# Fitting a nanobody to an archaeal DUF4258 protein

How can a binder cover exposed hydrocarbon when charged groups sit right beside it? The target, an archaeal DUF4258 domain-containing protein, presents leucines among lysines and arginines. Burying the leucines is generally favorable, but any charge stripped of water needs a new partner.

Target sequence: MQCEFQPSKHAKSQMVLRGISKREVLDCILKGAKRLQGKKVIGIFGKLEVVFWKRPCHYYIITTYWR

Starting nanobody: DVQLVESGGGLVQPGGSLRLSCAYSGSISRIYWVDWYRQAPGKERELVAGIYGTIYDSADSTNYADSVKGRFTISRDSAKNTVYLQMNSLKPEDTAVYYCNANSLRGESIYEYWGQGTQVTVSS

Folding the sequences together gives this model.
């Protein structure tokens, strides 16, 4: 089953502002190291960090930035 | 191209132990999230434990439902493409079908896969 990938309005703005591609966010949330903080997950891949919520088959991107 | 097969379920007495296995096949670099869920009769499927990260020698993060903390341990053996759920101090309320769940990336889409489930019954 294909899962939902949903950046927030804020995350979309940050991706444009900071030159972060959808592919880089996907790599970060799936391949990166993870730190769990309640319902939030912080993914780290290279210099990219992504803050997101993960529910069954639903990835909601809160924000993203270069470290 | 990802398949999940659970095994290790069965009937045990309260206080007993079981180890569940979730064997997966497909591209190793494409399996990033493995969760165990369970579903008791008449209840919704609930998260039990998750292990997050690649199956390479990167650090893993784990998460547990409050009801199983200290009793259940999730782990993986990357050489065998298998995630384990060690269940100790089992209680009747742990009776359920246990499912493994994995997410993988295909192009720019995330896909979810489920195993068929394995029954765990805790009864005297």
């Amino acid at each position: 089953m294909q899962c939902e990938f949903q950046p927030s309005k804020h995350a979309k703005s940050q991706m444009v502002l900071r030159g972060i591609s959808k592919r880089e966010v996907l790599d970060c949330i799936l391949k990166g190291a993870k730190r769990l903080q309640g319902k939030k997950v912080i993914g780290i891949f290279g210099k990219l960090e992504v803050v997101f919520w993960k529910r069954p088959c639903h990835y909601y991107i809160i924000t993203t930035y270069w470290r | 191209d990802v398949q999940l097969v659970e095994s290790g379920g069965g009937l045990v007495q309260p206080g007993g132990s079981l180890r569940l296995s979730c064997a997966y096949s497909g591209s190793i670099s494409r399996i990033y999230w493995v969760d165990w869920y369970r579903q008791a009769p008449g209840k919704e499927r609930e998260l039990v434990a998750g292990i997050y990260g690649t199956i390479y020698d990167s650090a893993d993060s784990t998460n547990y439902a409050d009801s199983v903390k200290g009793r259940f341990t999730i782990s993986r053996d990357s050489a065998k493409n298998t995630v384990y759920l060690q269940m100790n101090s089992l209680k009747p309320e742990d009776t359920a079908v246990y499912y493994c769940n994995a997410n993988s990336l295909r192009g720019e889409s995330i896909y979810e896969y489920w195993g068929q489930g394995t029954q765990v019954t805790v009864s005297s």

All structures and effects on binding here are computed, not measured, with each verdict reflecting how a structure prediction model rates the interface. Each mutant is built from, and compared with, the incumbent, the best design so far. Numbering is sequential along each chain, and residues belong to the nanobody unless marked as the target's.

## The binding loops and the target's helix

The first mutant combines Tyr32Leu, Gly107Gln and Ser109Tyr. In the first binding loop, CDR1, Tyr32 rests on the target's helical Leu30 and Lys31. In CDR3, the Gly107 backbone hydrogen-bonds to target Arg23, and Ser109 to target Gln2. The mutant scores below the incumbent. It cannot be placed reliably, and the cause could be any of these changes.

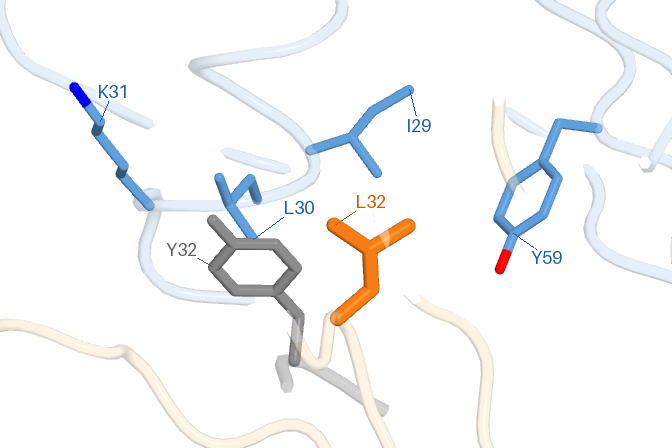
Tyr32Leu beside target Leu30 and Lys31, with the old side chain gray, the new one orange and target residues blue. Only one of the repeated predictions is pictured each time, with dashes for its possible hydrogen bonds; some don't hold up in repeat predictions, and the text doesn't count them.

Next come Tyr52Leu, Asn103Met and Tyr111His. Tyr52, in CDR2, touches target Leu36; in CDR3, Asn103 hydrogen-bonds to target Tyr59 and Tyr111 covers target Met1 and Gln2. The set is predicted to be damaging, leaving the docking uncertain. Methionine's inability to replace the amide's hydrogen bond may contribute.

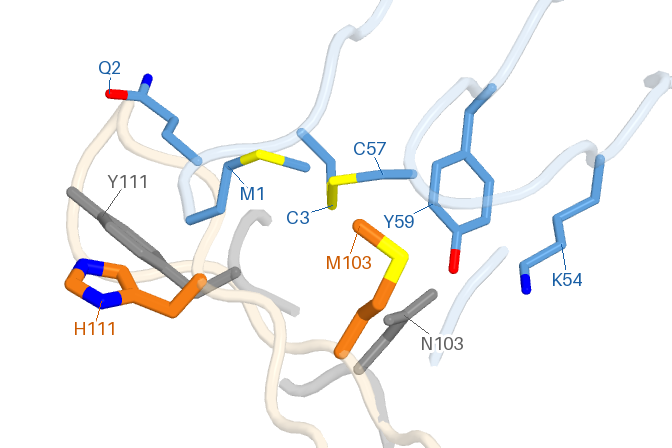
Asn103Met and Tyr111His overlaid on the earlier pose, near target Met1, Gln2 and Tyr59.

Tyr32Thr alone replaces the ring lying on target Leu30 and Lys31. It is expected to hurt badly, and no dependable complex emerges. A short, branched threonine probably cannot cover the helix as a broad ring does.

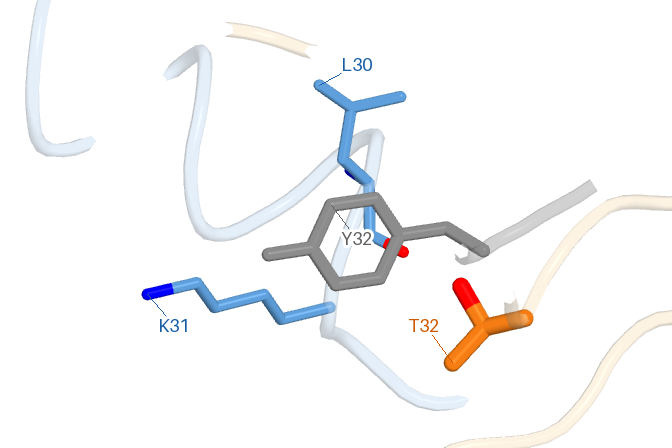
Tyr32Thr overlaid on the earlier pose, beside target Leu30 and Lys31.

Tyr52Arg and Tyr111Leu alter the contacts with target Leu36, Met1 and Gln2, while Glu112Met changes a residue that touches target Cys57 and pairs its backbone with target Met1. The combination is predicted to be tolerated, and the incumbent stays. Arg52 hydrogen-bonds to the target's Lys31 backbone, Leu111 retains target Gln2, and Met112 keeps its pairing while adding target Cys3 and Tyr59. Trp33 loses some packing, so gains and losses may cancel.

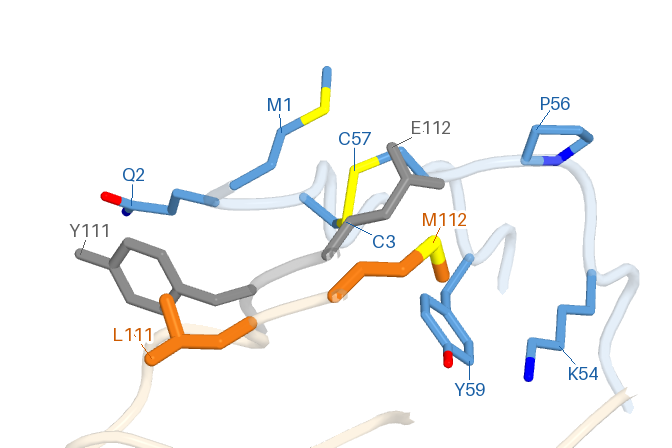
Glu112Met and Tyr111Leu with target Met1, Gln2, Cys3, Cys57 and Tyr59.

## CDR1, CDR2 and the rim

Val34Ile and Gly53Ser, at positions without lasting target contact, accompany Tyr52Thr, which removes the ring from target Leu36. This mutant scores far below the incumbent and has no trustworthy placement. Added bulk at 34 or 53 might distort the loops, but the contacts cannot say.

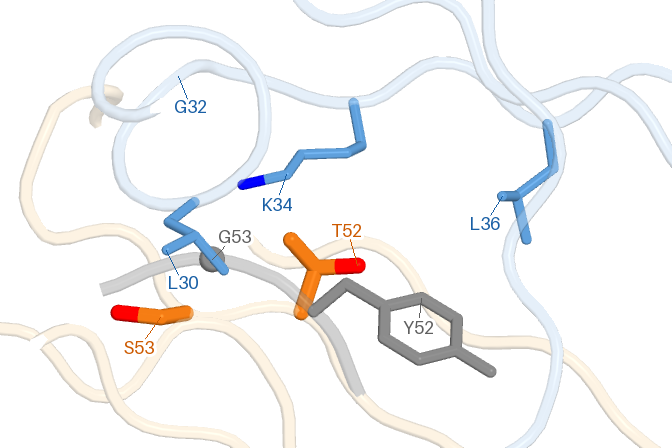
Tyr52Thr and Gly53Ser overlaid on the earlier pose, near target Leu30, Gly32, Lys34 and Leu36.

Ile28Thr makes a CDR1 residue outside the contact surface more polar. The predicted effect is neutral, and the change is not kept. Threonine also stays off the target, which probably explains the indifference.

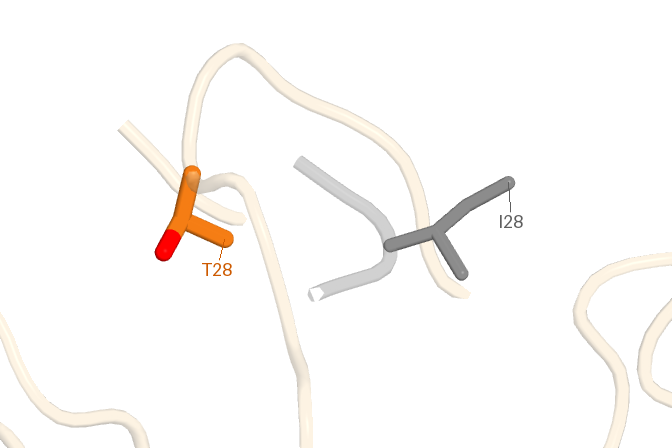
Ile28Thr, with the old binder overlaid on the new pose and no target residue nearby.

Three tyrosines change together in Tyr32Leu, Tyr52Glu and Tyr111Phe; they lie on the target's helix, Leu36 and N-terminus, respectively. The result is predicted to be severely damaging, with no clear binding mode. Losing the ring at 32 is a plausible cause, given Tyr32Thr, though it is not isolated here.

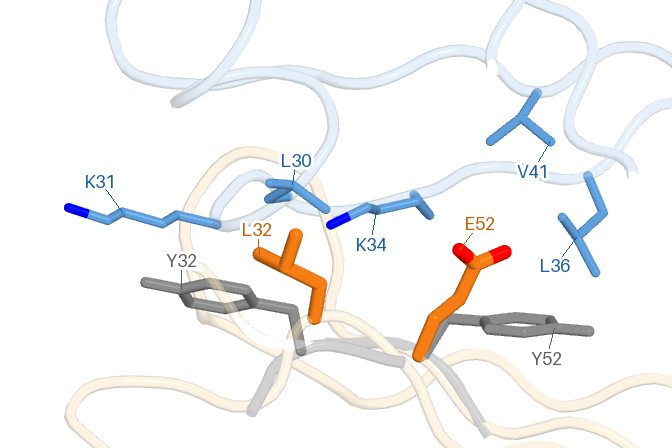
Tyr52Glu and Tyr32Leu overlaid on the earlier pose, near target Leu30, Lys31, Lys34 and Leu36.

Ser29Tyr and Ser104Gln, at positions with no stable target partner, join Tyr52Thr at the contact with target Leu36. The mutant scores above the incumbent, and all three changes carry forward. Thr52 only grazes target Leu30, Gly32 and Lys34, and the other two still make no lasting contact. Elsewhere, Glu112 gains a hydrogen bond to target Tyr59 as Trp33 leaves that ring, suggesting a reseated interface. Evidently Thr52 can be accommodated, depending on its companions.

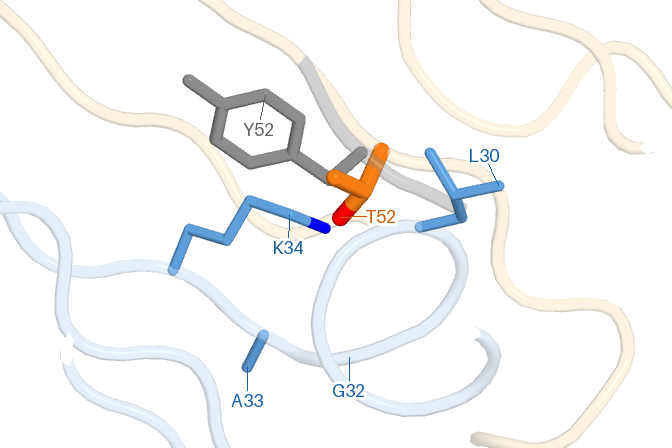
Tyr52Thr near target Leu30, Gly32, Ala33 and Lys34, with the old binder overlaid on the new pose.

## Between the target's helix and N-terminus

Gly107Gln and Ser109Arg change the hydrogen-bond partners of target Arg23 and Gln2. With them, Ile110Ala shortens a residue that pairs its backbone with target Cys3 and nestles among target Cys3, Leu26, Leu30 and Tyr59. Together they are expected to hurt greatly. The complex becomes uncertain, perhaps partly because alanine leaves that hydrophobic pocket unfilled.

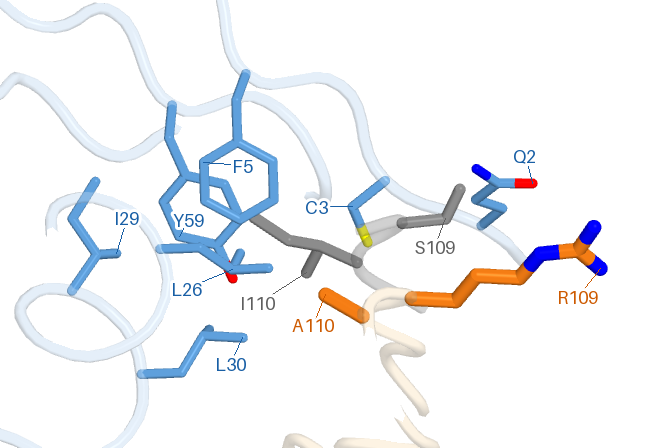
Ile110Ala and Ser109Arg with target Gln2, Cys3, Leu26, Leu30 and Tyr59.

Ile110Asn changes only the side chain in that pocket. It scores far below the incumbent, without a reliable docking. Asparagine is not much smaller than isoleucine, so the likely cost is burying a polar amide among mostly nonpolar neighbors.

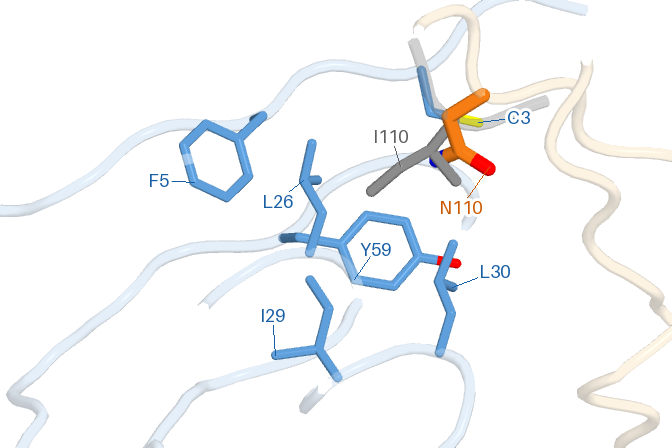
Ile110Asn overlaid on the earlier pose, among target Cys3, Phe5, Leu26, Leu30 and Tyr59.

The next mutant carries Tyr32His over target Leu30 and Lys31, Ser109Gln at target Gln2, and Tyr56Leu at a CDR2 position lacking persistent contact. It is predicted to be strongly damaging, and its placement is unresolved. Histidine, although aromatic, may be too small and polar to replace tyrosine; the other changes could also matter.

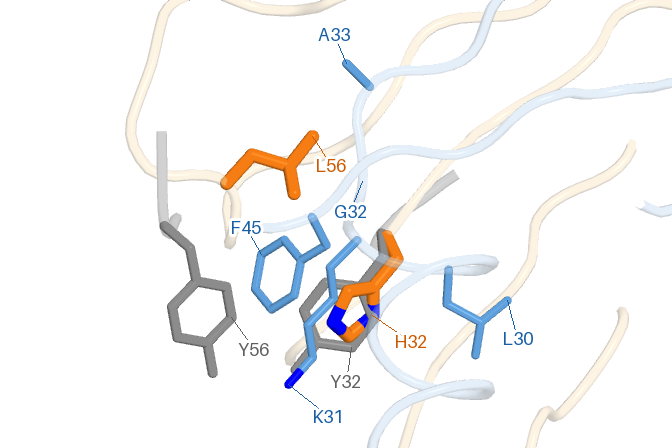
Tyr32His and Tyr56Leu overlaid on the earlier pose, near target Leu30, Lys31 and Phe45.

## CDR3 and the target's basic residues

Consider Leu105Lys, Glu108Tyr and Glu112Phe. Leu105 covers target Leu26 and Leu30, Glu108 leans on target Lys22 and Leu26, and Glu112 by now forms a salt bridge with target Lys54. The trio scores far below the incumbent and yields no credible complex. Placing a charge against leucines and removing a salt bridge are both plausible costs.

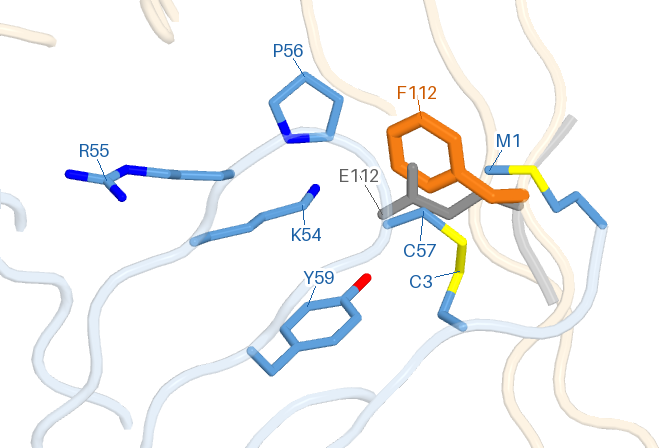
Glu112Phe with target Met1, Cys3, Lys54, Cys57 and Tyr59.

Ile55Val and Asp57Ser alter CDR2 residues with no regular target contact, while Glu108Leu replaces the acid against target Lys22 and Leu26. This set is predicted to be highly advantageous and becomes the incumbent. Leu108 lies against target Arg23 and Leu26, plausibly extending the hydrophobic contact, since even arginine has a hydrocarbon stem. The CDR2 changes may share the credit. Meanwhile, the nanobody's Arg30 now sits near target Arg23.

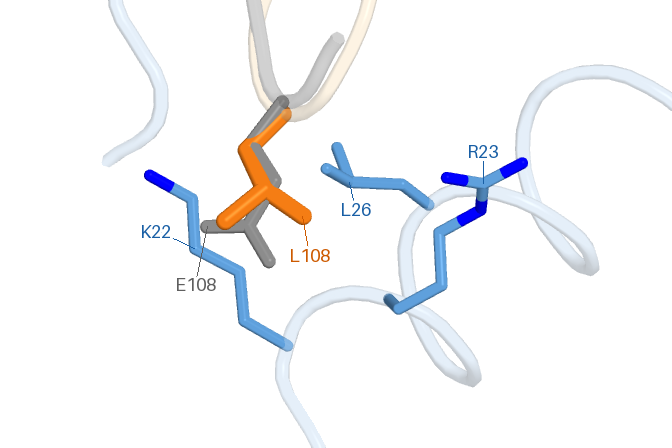
Glu108Leu beside target Lys22, Arg23 and Leu26.

Arg30Gly removes that CDR1 side chain neighboring target Arg23. It is expected to help and is carried forward. Glycine makes no lasting contact, so relief of repulsion between positive charges is the likely reason. Other contacts shift too: Trp33 regains target Tyr59, while Tyr37 loses a hydrogen bond to target Lys54.

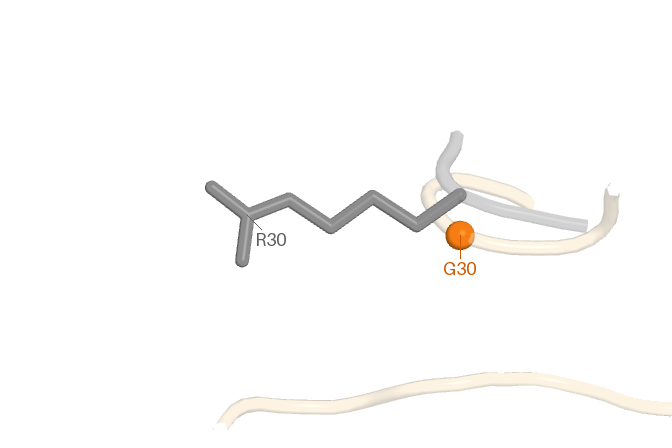
Arg30Gly, with no target residue close enough to be drawn.

## Along the helix face

Tyr32Arg, Gly107Pro and Tyr111Leu come next. Tyr32 still covers target Leu30 and Lys31, Gly107 brushes target Arg23, and Tyr111 rests on target Met1 and Gln2. The mutant scores far below the incumbent. Leu111 keeps its partners, but Arg32 only skims the helix, Pro107 makes little contact, and Trp33 loses target Leu30 and Tyr59. Poorer helix coverage is a likely cost, and proline may also constrain CDR3.

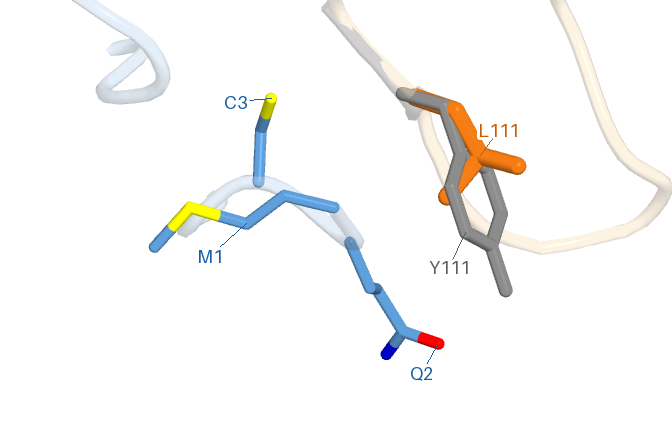
Tyr111Leu with target Met1, Gln2 and Cys3.

Tyr32Lys replaces the same ring, alongside Thr54Ser, which trims a residue touching target Lys31, and Ser57Gly, away from the contacts. The changes are expected to hurt. Lys32 scarcely meets target Leu30 and Lys31, and Ser54 loses its contact. Val55 reaches target Phe45, apparently without compensating for the looser fit on the helix.

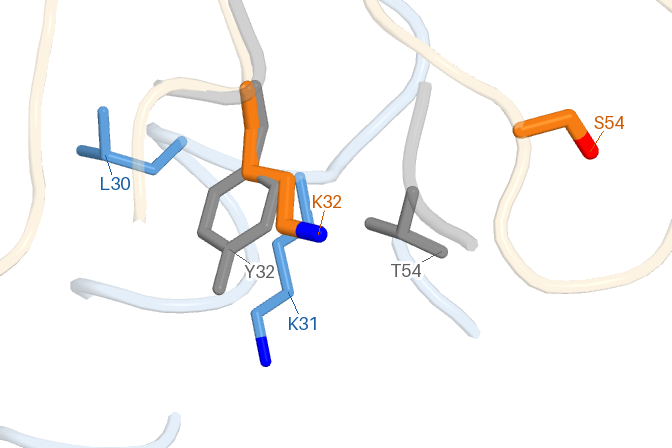
Tyr32Lys and Thr54Ser beside target Leu30 and Lys31.

## The pocket around target Cys3 and Tyr59

Ser109Gly, Ile110Leu and Glu112Val change the hydrogen bond to target Gln2, the pocket residue and the salt bridge to target Lys54, respectively. They are predicted to be very damaging. Backbone pairing survives, and Leu110 still occupies the pocket, but Gly109 hardly reaches target Gln2 and Val112 cannot form a salt bridge. The polar losses may explain the result, although leucine's different shape could contribute.

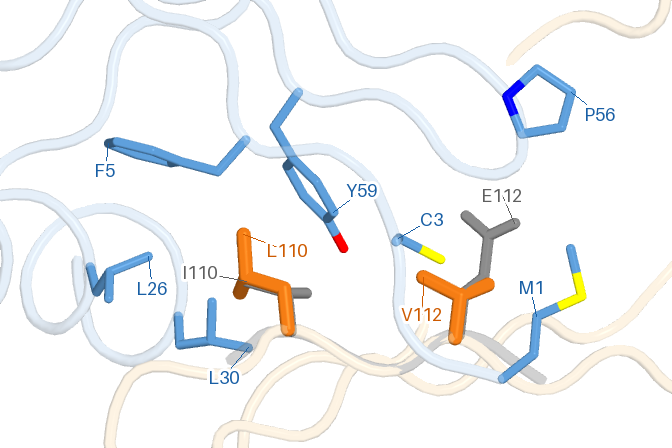
Ile110Leu and Glu112Val with target Met1, Cys3, Phe5, Leu26, Leu30 and Tyr59.

Thr54Leu, at the contact with target Lys31, is combined with Ile110Gln in the pocket and Glu112Tyr opposite target Lys54. This mutant scores far below the incumbent and cannot be positioned with confidence. A buried amide and a missing counter-charge are both reasonable suspects.

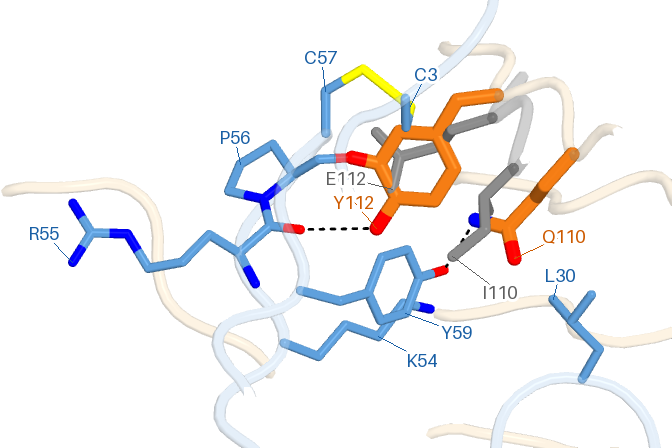
Ile110Gln and Glu112Tyr with target Cys3, Leu30, Lys54 and Tyr59.

Ile110Arg alone replaces the side chain enclosed by target Cys3, Leu26, Leu30 and Tyr59. It is expected to hurt severely, and no convincing complex results. Arginine is probably too long and too costly to dehydrate here, particularly near target Lys54.

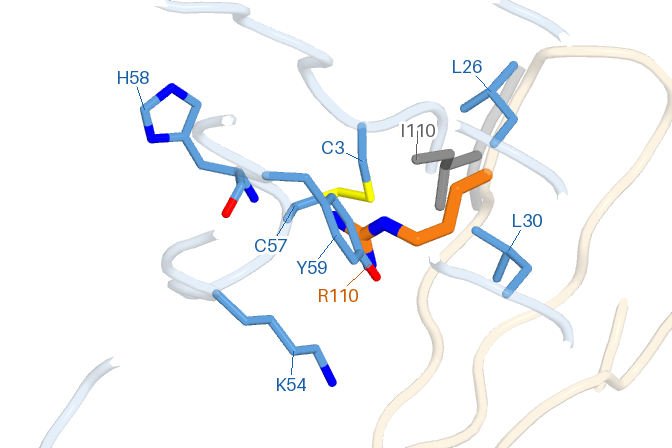
Ile110Arg overlaid on the earlier pose, among target Cys3, Leu26, Leu30, Lys54 and Tyr59.

## The whole interface

The best design carries Ser29Tyr, Arg30Gly, Tyr52Thr, Ile55Val, Asp57Ser, Ser104Gln and Glu108Leu. It scores far above the starting nanobody, with a confidently predicted interface.

Final sequence: DVQLVESGGGLVQPGGSLRLSCAYSGSIYGIYWVDWYRQAPGKERELVAGITGTVYSSADSTNYADSVKGRFTISRDSAKNTVYLQMNSLKPEDTAVYYCNANQLRGLSIYEYWGQGTQVTVSS

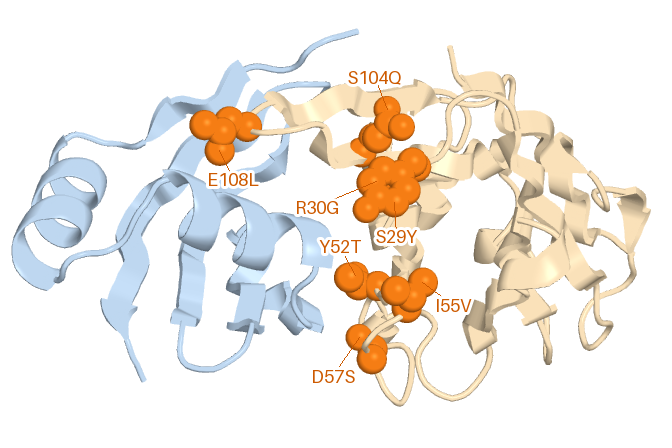
The final complex, with the target pale blue, the binder pale orange and side chains that differ from the start as orange spheres.

The predictions favor hydrophobic coverage of the target's helix: tyrosine at 32 over target Leu30 and Lys31, Trp33 alongside, leucines at 105 and 108 around target Leu26, and isoleucine at 110 in the pocket. Single changes support Tyr32 and Ile110; the others rest on modelled contacts or combined changes.

Around this core, they favor matched polar groups. The backbones of 110 and 112 pair with target Cys3 and Met1, Ser109 hydrogen-bonds to target Gln2, Asn103 to target Lys54 and Tyr59, and Asp35 and Glu112 balance the charge of target Lys54. Methionine at 112 is tolerated in one early combination, and positions 28, 52 and 111 allow some variation.

The predictions argue against removing the ring at 32, putting a polar or charged side chain at 110, and leaving a positive charge at 30 near target Arg23.